How can a binder grip a surface where greasy side chains lie among hydroxyls and carboxylates? This largely helical site on a bacterial antitoxin mixes methionines and prolines with serines and acidic residues, and any polar group that gets buried needs a partner to replace the water it loses.

The target sequence: MRINWQNYISIDPEIHHGEPCISGTRIPVSMIVGSVADGMSFDEIIDSYPQLKKESVQAALAYAADVVRHDVFLPLAG

The starting binder, a nanobody: DVQLQASGGGSVQAGGSLRLSCVASQNIDSLFILGWYRQVPGSQRERVALILRRSIKYAGSVEGRFTISRDNAKNSIYLQMNNLKPEDSAVYYCRASNYGFYWGQGTQVTVSS

The predicted pose of the binder on its target:
């Protein structure tokens, strides 16, 4: 079963103008997904962003998958 | 918003050396991932070298020949390329990330046999 990204991702208008981020951090989902797209492993991302866990990276990918399927269609500020 | 300016490319014969430089518009102390990628026309951009928080990673094809480094005082990232091969010919791009990710403009490296 895919990780429940709702438990790991939050939107705060004061953080990166409401960009979805890993909860409790300023680390955007877009940075994580882009890093994976550029060929970085989960361990490499966590090496550089110690606030993140494997579940954080999984959650970012699950969120992106749902957005692409139009399962999470939220207007974003900006 | 971080701007990156790559330089140091050029033409060199096989077996030669080049040193690429990438200057950042702000202190690289605040950047969490620093790296170099390269691209041959018609191919996807491939990873060459990364500086992570606690480790440095190289593509297998360049390990032992290339060295990535940083100079925080000069806001610069370097790629020392030794024993160059024709297969190393590409446009080289520097990359950095903090809460976003940023790409430099490419610098051409051409290695003739």

None of these binders has been made or assayed, so every structure and binding effect is a prediction. Numbering is sequential along each chain and follows no antibody scheme. Each round alters the incumbent, the best design so far.

What happens when the binder changes Phe32 to Asn in CDR1 and Gly100 to Glu in CDR3? The pair outperforms the start in silico and becomes the incumbent. Asn32 keeps the old contacts with target Ser48 and Tyr49 and adds a hydrogen bond to the Ser48 backbone, which a phenyl ring cannot offer. Gly100 grazes target Met31, whereas Glu100 has no steady partner. This round cannot separate their effects.

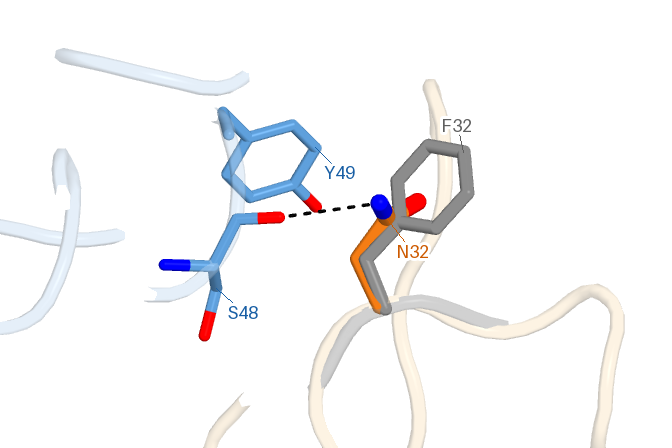
Phe32 to Asn beside target Ser48 and Tyr49, with the old side chain gray, the new one orange and target residues blue. Here and below, any dashes link polar atoms that lie close in one sampled model; the discussion ignores those that don't recur across predictions.

How does Leu52 to Asn in CDR2 fare alongside Phe101 to Val in CDR3? The variant ranks far worse. In the incumbent, Leu52 rests against target Glu44 and Asp47, and Phe101 covers target Met31, Gly34 and Ser35. Lost nonpolar surface is a plausible cause, but the variant cannot be placed reliably on the target, so its contacts are unknown.

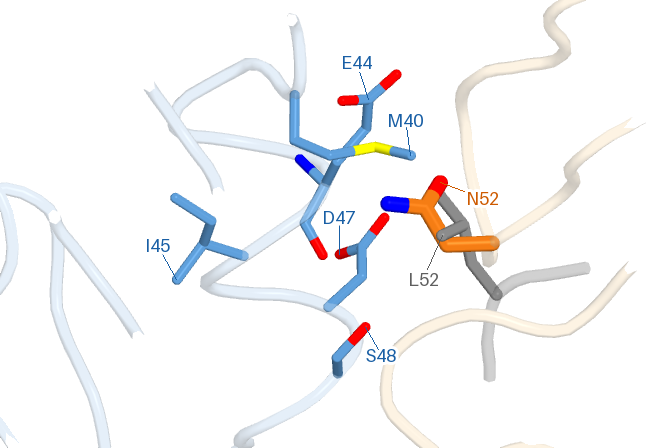
Leu52 to Asn near target Met40, Glu44, Asp47 and Ser48.

What about Tyr99 to Asn in CDR3? It comes out behind in the prediction. Tyrosine spans the target's loop residues His16, Arg26, Ile27 and Pro28, while asparagine reaches only His16 and Pro28. The broad ring seems to suit this patch better than a short amide.

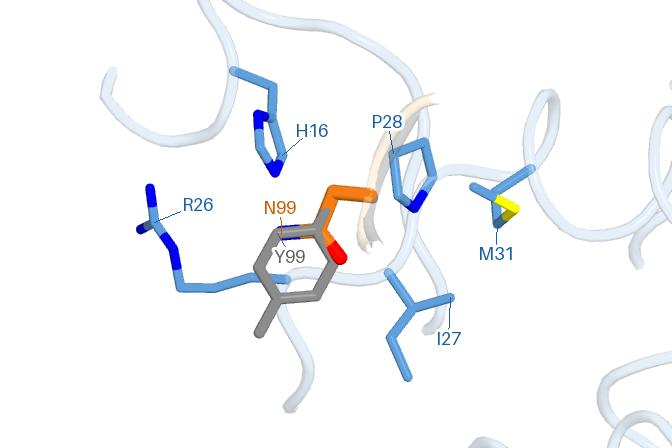
Tyr99 to Asn among target His16, Arg26, Ile27 and Pro28.

What does Ser97 to Ala do in CDR3? The ranking is about the same, and the incumbent stays. Removing the hydroxyl reduces a hydrogen bond with target Tyr49 to a glancing contact. Binder Tyr37 also loses its bond to the target's Asp38 backbone, and binder Leu50 leaves target Met40, with no evident net cost.

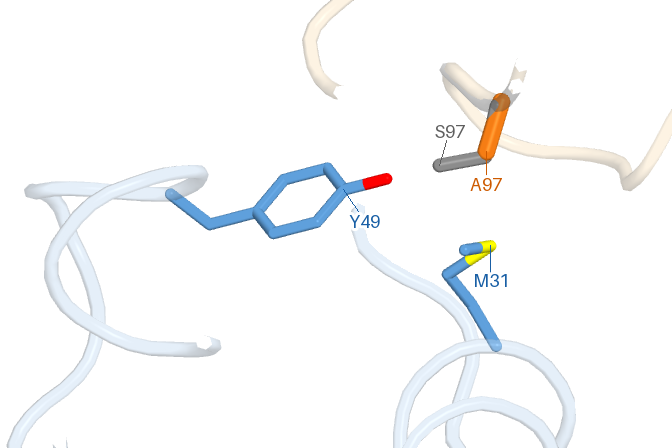
Ser97 to Ala beside target Met31 and Tyr49.

What if CDR1 takes Leu31 to Met and Ile33 to Gln? This design ranks better, and both substitutions carry forward. Ile33 lies against target Met40, Ser48 and Tyr49. Gln33 still meets the first two and hydrogen bonds to target Ser35 and Ser48, while binder Ser97 loses its bond to target Tyr49. Pairing an amide with the two target hydroxyls may help, and binder position 31 has no steady contact either way, but this round isolates neither substitution.

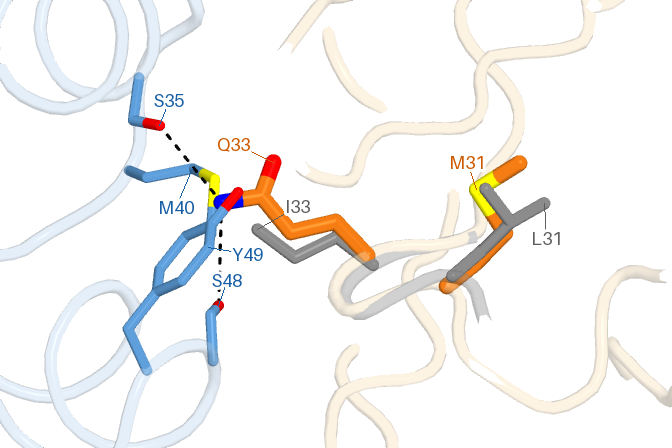
Ile33 to Gln and Leu31 to Met, with target Ser35, Met40, Ser48 and Tyr49.

How does Leu52 to Asn fare with Asn98 to Ile in CDR3? The combination underperforms in silico. Asn52 exchanges leucine's packing against target Glu44 for hydrogen bonds to that residue's backbone and to target Ser48, while position 98 keeps its backbone bond to target Tyr49. In the binder's framework, Arg47 loses its bond to target Gly39. The new polar contacts may not repay the cost of shedding water, though Ile98 could also be responsible.

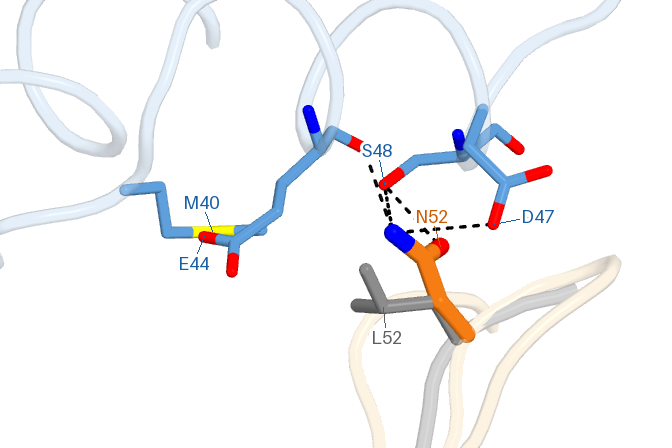
Leu52 to Asn with target Met40, Glu44, Asp47 and Ser48.

And Leu52 to Phe by itself? It falls far behind in the prediction. No trustworthy arrangement of the complex emerges, so one can only infer that the rigid ring fits poorly where leucine meets target Glu44 and Asp47.

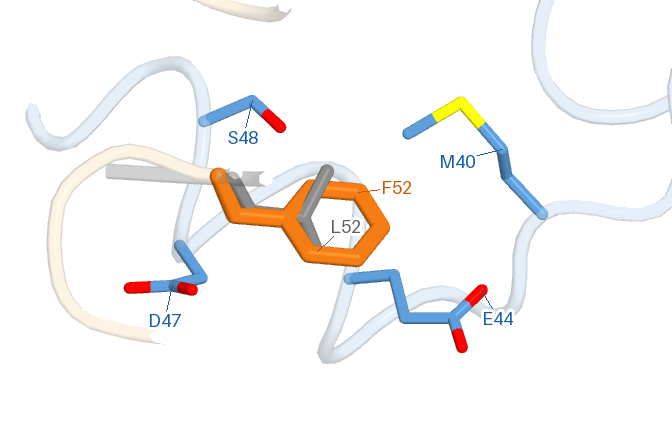
Leu52 to Phe near target Met40, Glu44, Asp47 and Ser48.

What follows from Phe101 to Ser? The design ranks far worse. Serine gives up the ring's contacts with target Met31, Gly34 and Ser35 and merely brushes Asp38, while binder Gln33 loses its bond to target Ser35. A glycine leaves an open patch on a helix, which a flat ring probably covers much better than a small polar group.

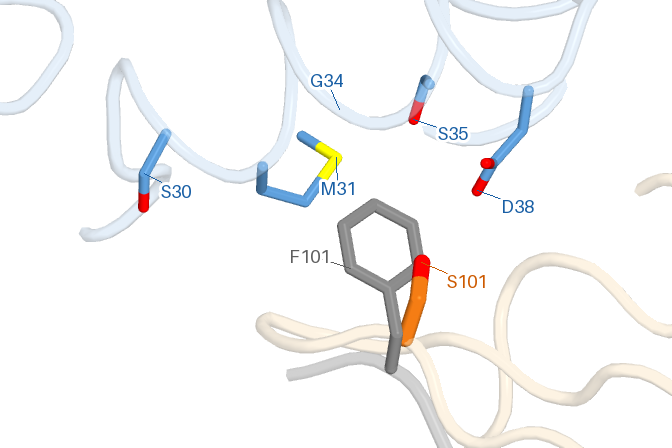
Phe101 to Ser facing target Met31, Gly34, Ser35 and Asp38.

Where does Gln33 to Phe land? It underperforms by a wide margin in silico. Phenylalanine still touches target Met40 but cannot reproduce the hydrogen bonds to Ser35 and Ser48. Binder Leu50 and Lys57 also lose contact with the target, suggesting that the bulk disturbs neighboring packing.

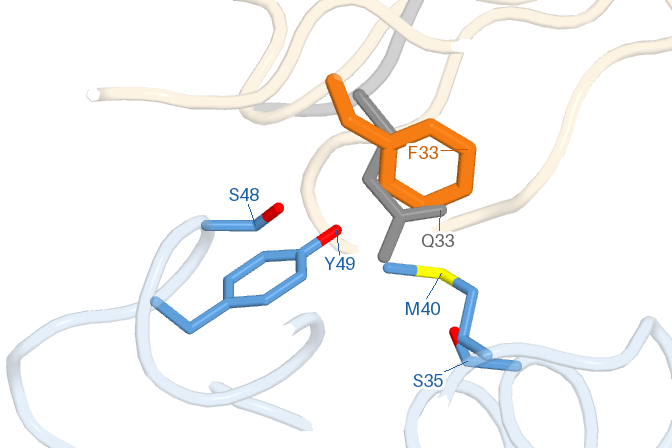
Gln33 to Phe among target Ser35, Met40, Ser48 and Tyr49.

What comes of Asn98 to Tyr together with Tyr99 to Asp? The pair ranks far worse. Position 98 retains its backbone bond to target Tyr49, but Asp99 keeps only His16 from the target patch that tyrosine covers, and binder Tyr37 parts from target Asp38. This agrees with the earlier loss of the ring at 99, although Tyr98 may share the blame.

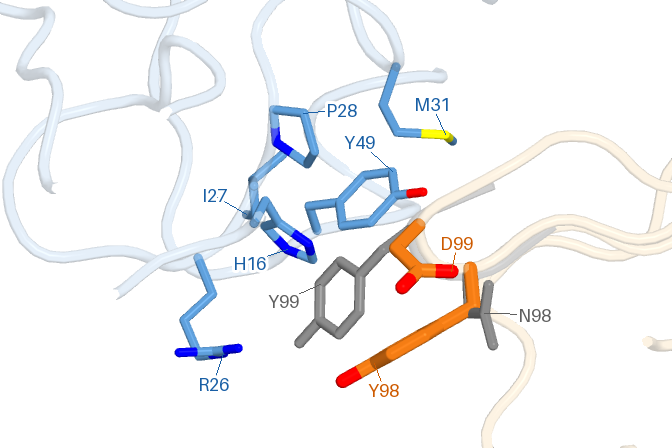
Tyr99 to Asp and Asn98 to Tyr, with target His16, Arg26, Ile27, Pro28 and Tyr49.

What does Glu100 to Gly, a return to the starting residue, do? The reversion comes out behind in the prediction. Both residues only graze target Met31, so direct contacts do not explain the preference for glutamate. Glycine's flexibility might loosen the loop between binder Tyr99 and Phe101.

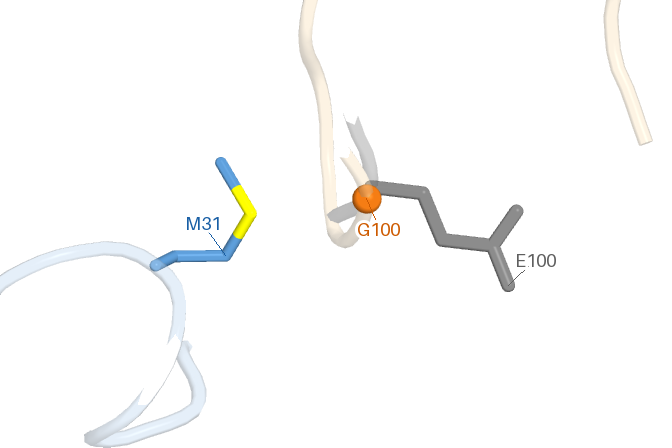
Glu100 to Gly beside target Met31.

How about Asn98 to Asp? It ranks about level with the incumbent and is not adopted. Either residue bonds to target Tyr49 through its own backbone, which may explain why this swap between side chains of similar shape matters little.

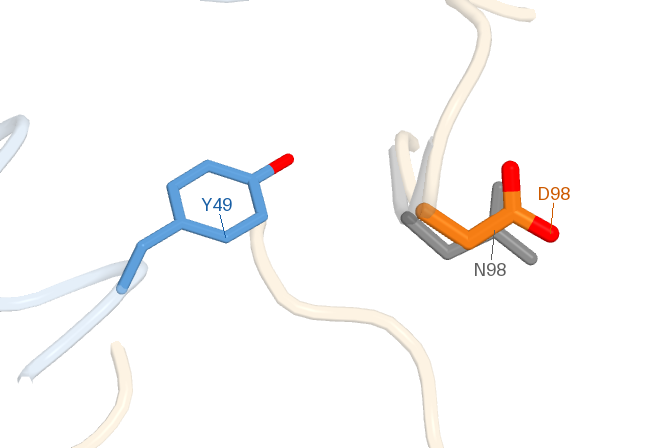
Asn98 to Asp beside target Tyr49.

What if Asn32 to Phe and Gln33 to Ile restore the starting residues there? In silico, the result underperforms heavily. Both side chains lie against target Ser48 and Tyr49, but the amides' hydrogen bonds to target Ser35 and Ser48 are gone. Nonpolar contact alone seems a poor replacement, though the loss cannot be divided between the positions.

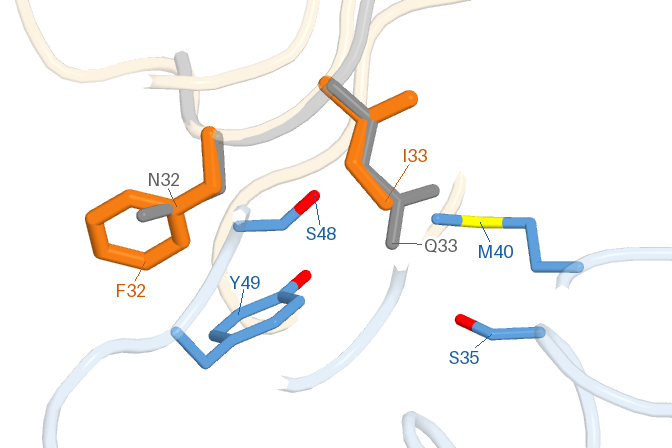
Gln33 to Ile and Asn32 to Phe, with target Ser35, Met40, Ser48 and Tyr49.

Where does Asn32 to Lys leave the design? The prediction is essentially unchanged, and Asn32 stays. Lysine remains against target Ser48 and Tyr49 without the hydrogen bond to the Ser48 backbone. That bond appears dispensable, or its loss is offset as binder Arg53 rearranges its bonding to target Asp47.

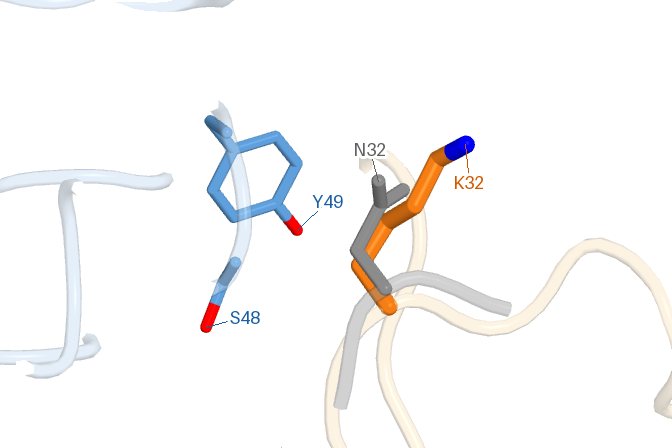
Asn32 to Lys beside target Ser48 and Tyr49.

What happens with Leu52 to Tyr and Phe101 to Tyr together? The variant ranks far worse. It yields no dependable model of the complex, so the fate of leucine's contacts with target Glu44 and Asp47, and of phenylalanine's with target Met31, Gly34 and Ser35, is unknown. Given the result for Phe52, a ring at that position could account for the drop, which leaves the effect of Tyr101 unresolved.

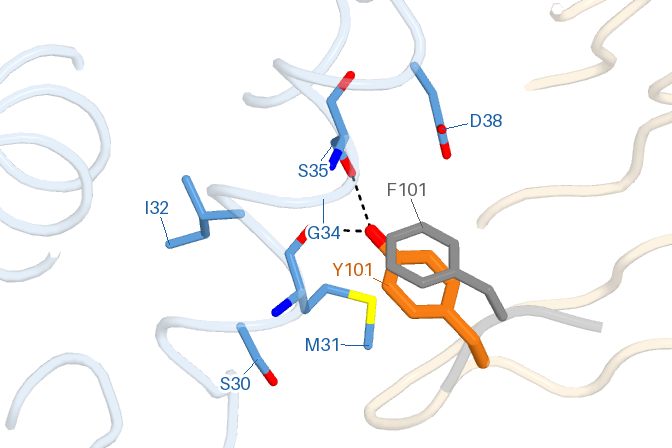
Phe101 to Tyr facing target Met31, Gly34, Ser35 and Asp38.

And Asn32 to Arg? It roughly ties with the incumbent, which is retained. Arginine preserves both the bond to the target's Ser48 backbone and the contact with Ser48 and Tyr49. The position apparently accepts polar side chains of quite different lengths.

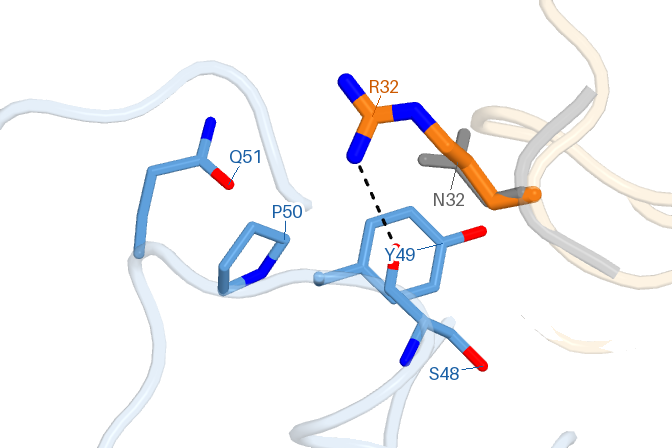
Asn32 to Arg near target Ser48, Tyr49, Pro50 and Gln51.

What does Ser97 to Ala do in the present incumbent? It comes out ahead in the prediction and is carried forward. Serine and alanine both only brush target Met31 and Tyr49. Binder Arg53 trades some packing for a bond to the target's Asp47 backbone, and binder Gln33 loses its bond to target Ser48, so the contacts give no clear reason for the gain. When the same substitution made no difference, Ser97 had a hydrogen bond to give up. Here its hydroxyl has no bond to the target, so removing it may spare the cost of burying an unpaired polar group.

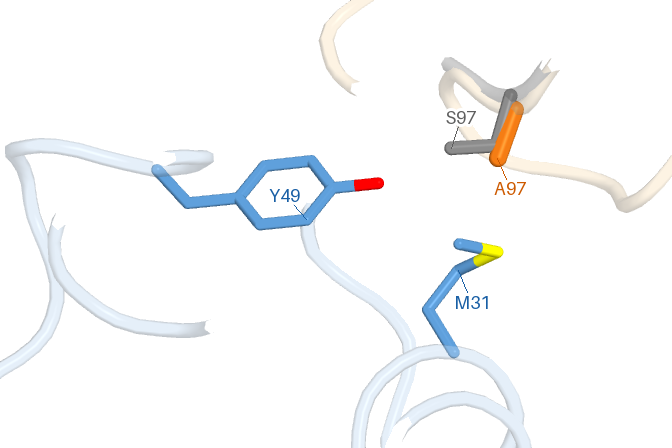
Ser97 to Ala next to target Met31 and Tyr49.

How do Asn32 to Tyr and Gln33 to Thr fare together? They underperform badly in silico. Tyr32 keeps contact with target Tyr49 but neither touches nor bonds to Ser48. Thr33 still meets target Met40 but lacks the hydrogen bond to Ser35, perhaps because threonine is too short to reach. Either substitution, or both, could cause the drop.

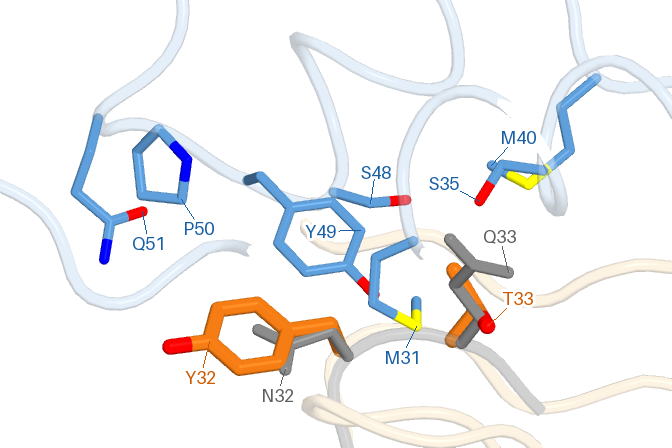
Gln33 to Thr and Asn32 to Tyr, with target Ser35, Met40, Ser48 and Tyr49.

The best design overall carries Leu31 to Met, Phe32 to Asn, Ile33 to Gln, Ser97 to Ala and Gly100 to Glu. It ranks far better than the start, and its interface is predicted with moderate confidence.

Its sequence: DVQLQASGGGSVQAGGSLRLSCVASQNIDSMNQLGWYRQVPGSQRERVALILRRSIKYAGSVEGRFTISRDNAKNSIYLQMNNLKPEDSAVYYCRAANYEFYWGQGTQVTVSS

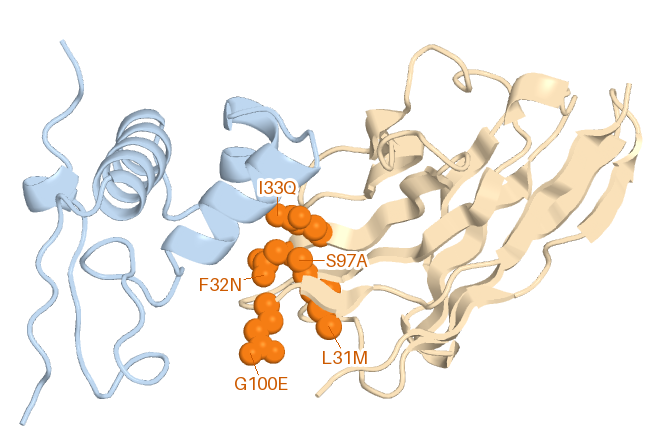
The whole final complex, with the target pale blue, the binder pale orange and the side chains that differ from the start as orange spheres.

What, then, does this target want from a binder? The predictions favor two aromatic side chains in CDR3, with Tyr99 across the target's loop patch and Phe101 over the helix at target Gly34. Between them glutamate ranks above glycine, and at 97 alanine is preferred once serine has no bond to the target. In CDR1 they favor Gln33, an amide long enough to reach target Ser35, beside a polar residue at 32, where Asn, Lys and Arg rank alike. In CDR2 they favor the medium-sized, aliphatic Leu52. Binder Arg47 and Arg95 form modelled salt bridges with target Glu44 and Asp38, respectively, though no round tests their worth. The predictions argue against a ring at 52, small polar residues at 99 or 101, and side chains at 33 that give up the bond to target Ser35.